Shaping a nanobody against a viral terminase

Our starting design is a 120-residue nanobody that the prediction cannot seat with any confidence on its target, a terminase from a viral metagenome. Every structure and binding effect discussed here comes from computation, not measurement.

Target: MTLNNLIEKLNCDVPNPTSLFNTDRDKYIELLKNQTSINDTYPSIVNIIGSDKFDMEGVKRLEYMVMMAEKVERNELKEHDASVAVGQVLVDDIVKPALANK

Starting design: QVQLVESGGGLVQPGGSLRLSCAASGFTSSDYGMSWVRQAPGEGFEWVSSIYLGIFKFDGDSAKGRFTTSRDDAKNTLYLQMSNLQPEDTGVYYCATDEGLGPRHGFLSWGQGTQVTVSS

Residues are numbered sequentially along each chain, not by an antibody scheme. Each step makes one or more replacements in the current lead, the best binder so far.

Step 1. Problem: How would you classify the predicted effect of Phe58His on affinity: enhancing, neutral or detrimental? Solution: Enhancing, and this becomes the current lead. The binder now has a defined placement, with His58 in CDR2 resting against target Gly87, Gln88 and Val91 and hydrogen bonding to that glutamine. A ring bearing a polar group may suit this partly polar patch better than a purely hydrocarbon one.

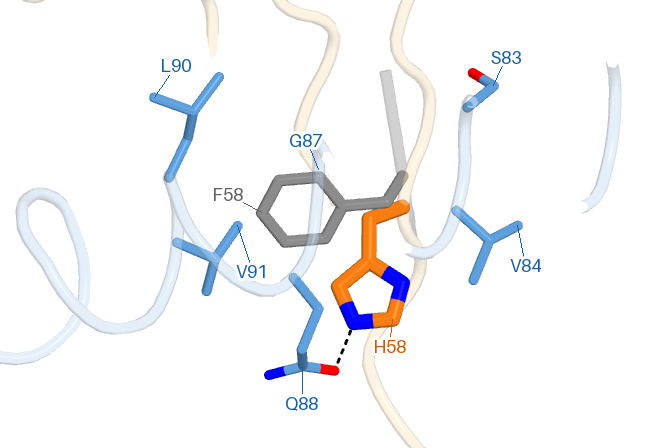
Phe58His is shown with the old side chain gray, the new one orange, and target residues, including Gly87, Gln88 and Val91, blue. Dashes in these pictures mark polar contacts in a single prediction; some don't hold up in repeat predictions, and the text doesn't count them.

Step 2. Problem: Does Gly106Glu make the nanobody a weaker binder? Solution: No, predicted binding is about the same, and the lead stands. Either residue at this CDR3 position only grazes target Ala98, so the added charge seems to have little to act on.

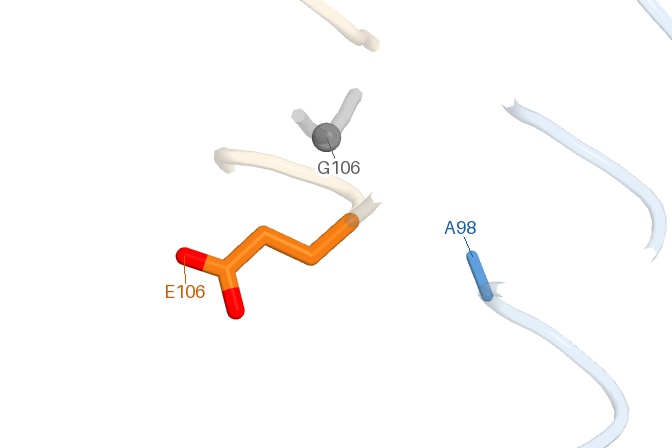
Gly106Glu is shown beside target Ala98.

Step 3. Problem: Could you tell me whether Phe56His improves affinity? Solution: No, predicted affinity drops sharply. Phe56 in CDR2 nestles against target Met65, Ser83 and Val86, whereas the variant has no reliable placement. This largely hydrophobic patch probably needs the larger, less polar ring.

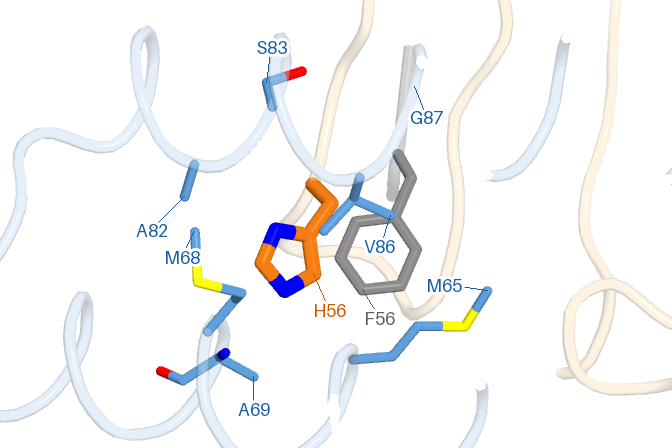
Phe56His is shown with target residues including Met65, Ser83 and Val86.

Step 4. Problem: Does Pro103Ser improve complementarity at the interface? Solution: No, modelled binding is essentially unchanged, and proline stays. In CDR3, Pro103 lies against target Lys53 and Asp55, while serine only brushes target Lys53 and Arg61. The proline's packing apparently contributes little in this lead.

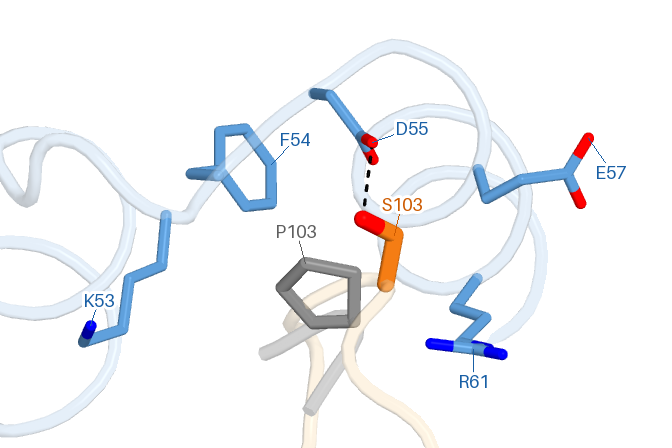
Pro103Ser is shown with target residues including Lys53, Asp55 and Arg61.

Step 5. Problem: Is His58Tyr predicted to be enhancing, neutral or detrimental? Solution: Neutral, so histidine remains. Tyrosine keeps the packing against target Gly87, Gln88 and Val91 and adds Val84, but loses the hydrogen bond. Binder Phe56 also reaches target Ala82. The extra packing may offset the lost bond.

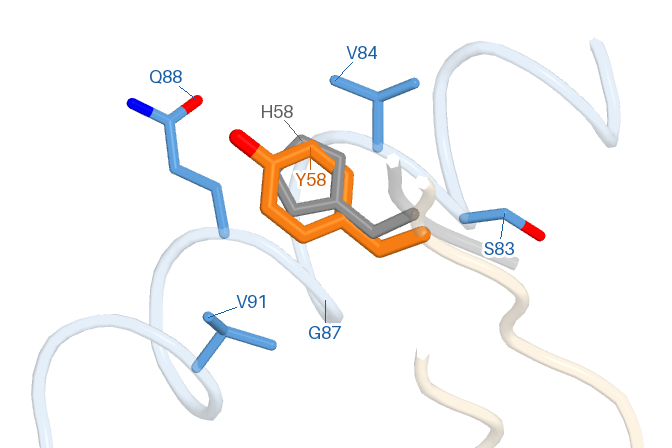
His58Tyr is shown with target residues including Val84, Gln88 and Val91.

Step 6. Problem: Does Ile55Leu weaken binding? Solution: Yes, predicted binding is weaker. Ile55 in CDR2 scarcely meets target Ser83, yet with leucine the binder's placement becomes uncertain. So slight a contact does not explain the loss.

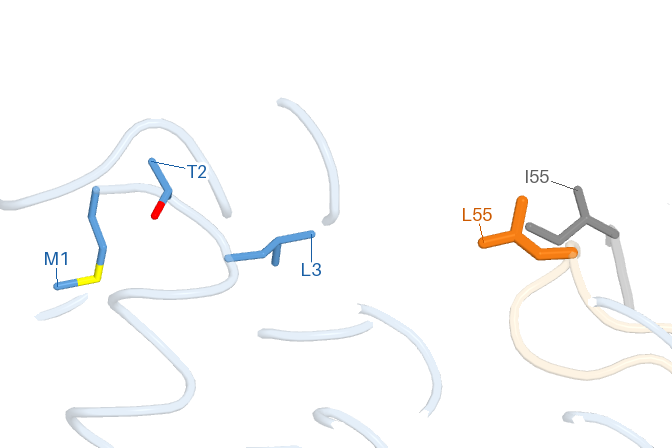
Ile55Leu is shown with target Met1, Thr2 and Leu3.

Step 7. Problem: Can you tell me whether Tyr52Phe, Asp98Gly and Glu99Ser together improve affinity? Solution: No, computed affinity drops. In the lead, Tyr52 of CDR2 rests on target Leu90, while in CDR3 Asp98 meets target Ile94 and Glu99 skims target Lys53. The variant cannot be placed confidently, and we cannot single out one replacement as the cause.

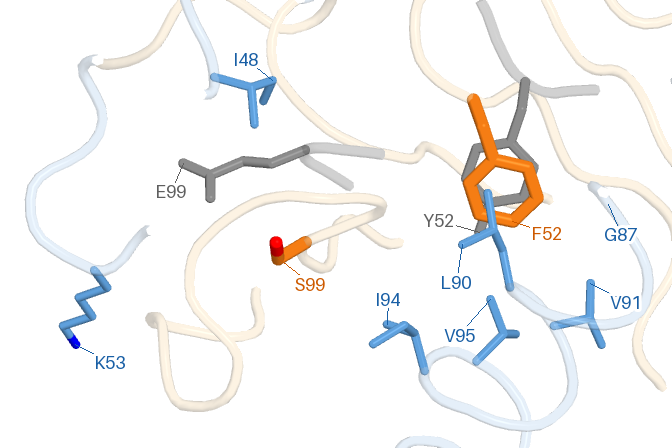
Tyr52Phe and Glu99Ser are shown with target residues including Lys53, Leu90 and Ile94.

Step 8. Problem: Does Asp98Val improve the fit to the target? Solution: No, predicted binding worsens. Since binder Asp98 lies against target Ile94, a hydrophobic residue looks attractive, yet valine leaves the complex ill defined. Perhaps aspartate helps maintain the shape of CDR3.

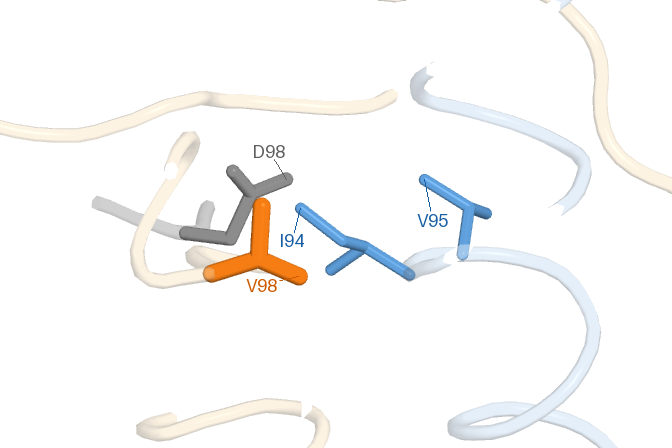
Asp98Val is shown with target Ile94 and Val95.

Step 9. Problem: How would you classify Asp98Asn: enhancing, neutral or detrimental? Solution: Detrimental to predicted affinity. Asparagine is about the size of the aspartate that meets target Ile94, but it too yields no dependable placement. This suggests that the carboxylate itself matters.

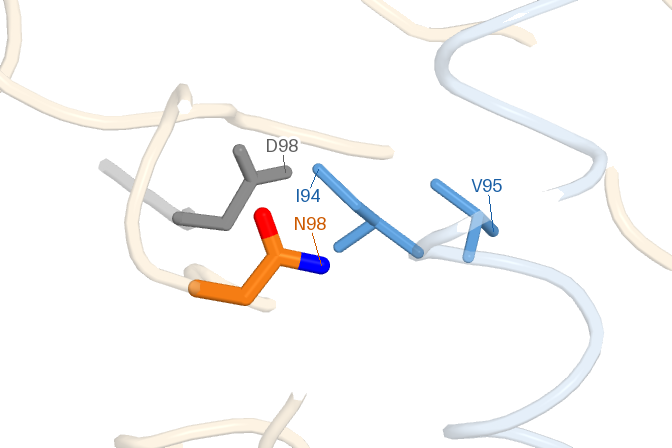
Asp98Asn is shown with target Ile94 and Val95.

Step 10. Problem: Do Tyr52His, Asp98Glu and Arg104Gly together make a weaker binder? Solution: Yes, weaker in the prediction. In the lead, Tyr52 and Asp98 contact target Leu90 and Ile94 respectively, and Arg104 in CDR3 sits near the similarly positive target Lys53. Removing that repulsion might be expected to help, but the variant has no settled position, and the individual effects cannot be separated.

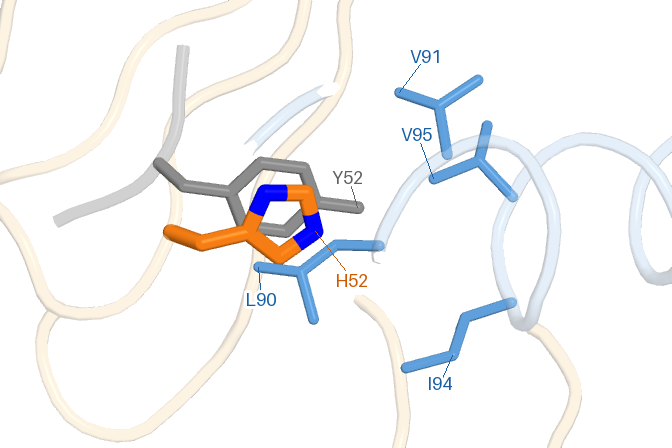
Tyr52His is shown with target Leu90, Val91, Ile94 and Val95.

Step 11. Problem: Would you say that Lys57Arg improves affinity? Solution: No, predicted affinity is steady, and lysine stays. Both residues hydrogen bond to target Ser83 through the CDR2 backbone, which probably explains why exchanging the positive side chains matters little.

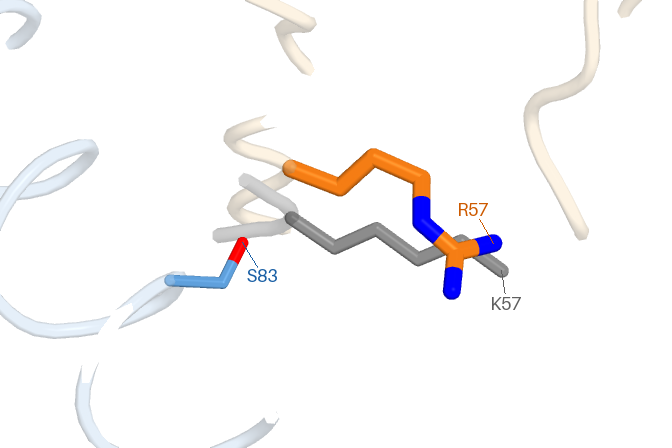
Lys57Arg is shown beside target Ser83.

Step 12. Problem: Does Leu53Gly improve complementarity? Solution: No, modelled binding worsens. Leu53 in CDR2 leans on target Met65, and with glycine no convincing arrangement emerges. Lost hydrophobic contact, a looser loop or both could be responsible.

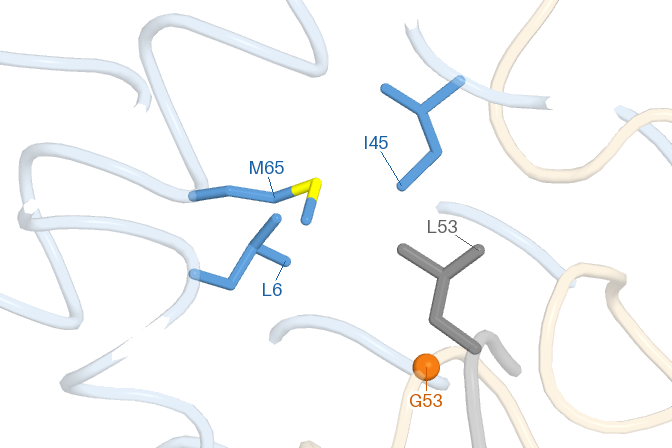
The Leu53Gly variant is laid onto the earlier design's pose, with target Leu6, Ile45 and Met65.

Step 13. Problem: Is the combination of Tyr52Phe, Gly102Thr and Gly106Glu enhancing, neutral or detrimental? Solution: Enhancing, by prediction, and all three join His58 in the current lead. Phe52 keeps tyrosine's contact with target Leu90 and adds target Gly87, Val91 and Val95, a nonpolar surface that plausibly suits a ring without a hydroxyl. In CDR3, Thr102 trades glycine's backbone hydrogen bond to target Arg61 for packing against target Lys53, while position 106 still only grazes target Ala98. Elsewhere in the binder, Pro103 gains contact with target Arg61 and Ile94, His105 gains a backbone hydrogen bond to target Asn101, and Trp47 loses its packing against target Lys96. The credit belongs to the combination.

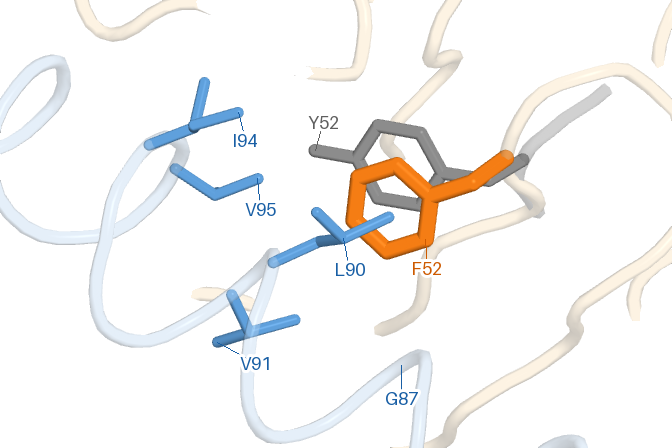
Tyr52Phe is shown with target Gly87, Leu90, Val91, Ile94 and Val95.

Step 14. Problem: Does Thr102Ser make the binder weaker? Solution: Yes, it is predicted to be weaker, so threonine stays. Threonine sits against target Lys53, whereas serine only brushes target Lys53, Phe54, Arg61 and Ile94. The extra methyl group probably fills space or steadies the loop.

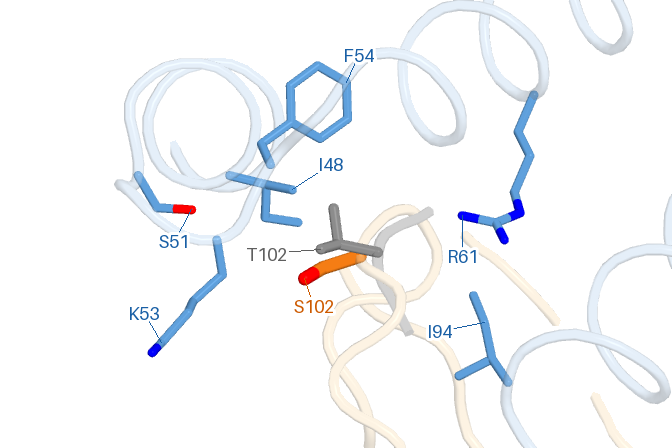
Thr102Ser is shown with target residues including Lys53, Phe54, Arg61 and Ile94.

Step 15. Problem: Could you tell me whether Ile55Gly improves affinity? Solution: Yes, predicted affinity improves, and this becomes the current lead. Position 55 hardly meets target Ser83 before or after, but other binder residues gain contacts: Asp31 in CDR1 hydrogen bonds to target Ser44, Leu53 rests against that same serine, and Phe56 reaches target Ala82. Glycine may let CDR2 settle in a way that neither isoleucine nor leucine allows.

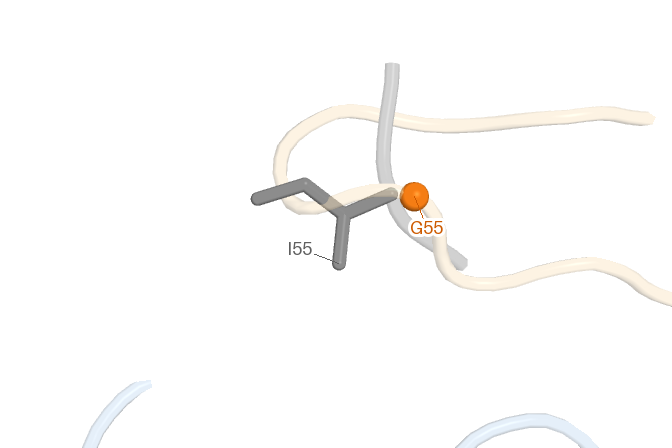
Ile55Gly is shown with no target residue close enough to be drawn.

Step 16. Problem: Does Gly100Lys improve complementarity at the interface? Solution: No, computed binding worsens, and glycine stays. Gly100 in CDR3 lightly touches target Leu90 and Ile94. Lysine instead lies against target Ile48, and binder Leu53 loses its packing against target Ser44. A long, charged side chain may crowd this mostly nonpolar area.

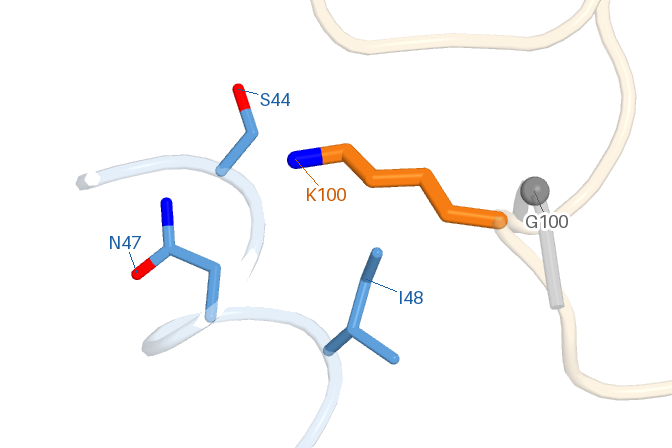
Gly100Lys is shown with target Ser44, Asn47 and Ile48.

The best design overall comes from step 15 and carries Tyr52Phe, Ile55Gly, Phe58His, Gly102Thr and Gly106Glu. It is predicted to bind far better than the start, with moderate confidence in the modelled interface.

Final design: QVQLVESGGGLVQPGGSLRLSCAASGFTSSDYGMSWVRQAPGEGFEWVSSIFLGGFKHDGDSAKGRFTTSRDDAKNTLYLQMSNLQPEDTGVYYCATDEGLTPRHEFLSWGQGTQVTVSS

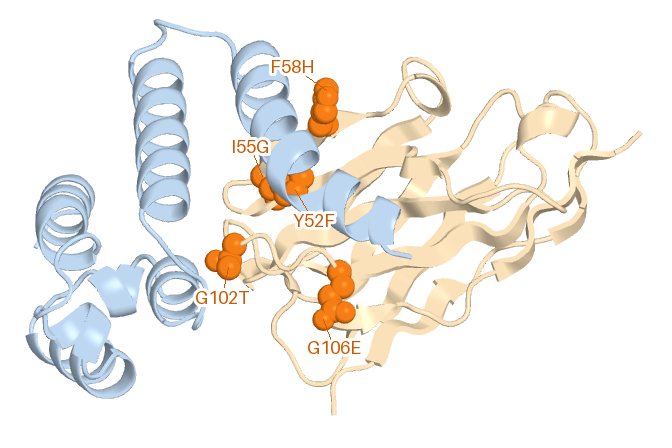
The whole final complex is shown with the target pale blue, the binder pale orange, and side chains that differ from the start as orange spheres.

What, then, does this target want from a binder? The predictions favor hydrophobic cover for its helices. In CDR2, Phe52 lies over target Leu90, Val91 and Val95, Phe56 over target Met65 and Val86, and Leu53 against target Ser44 and Ile48. Binder position 58 does best with a ring bearing a polar group, histidine or tyrosine, beside target Gln88. Untested binder residues extend the cover: Leu101 meets target Ile48, Leu62 and Met65, Trp47 meets target Val91 and Val95, and Val37, Phe45, Phe107 and Trp110 gather around target Leu99.

In the binder's loops, the predictions favor glycine at 55 and 100, aspartate at 98 and threonine at 102. At the polar edge of the final model, binder Glu99 and Arg104 hydrogen bond to target Ser51, and that arginine forms a salt bridge with target Asp52. Binder positions 57, 103 and 106 tolerate the replacements tried.

The predictions argue most strongly against histidine at binder position 56. They also disfavor removing the side chain at 53, leucine at 55, valine or asparagine at 98, lysine at 100 and trimming threonine to serine at 102.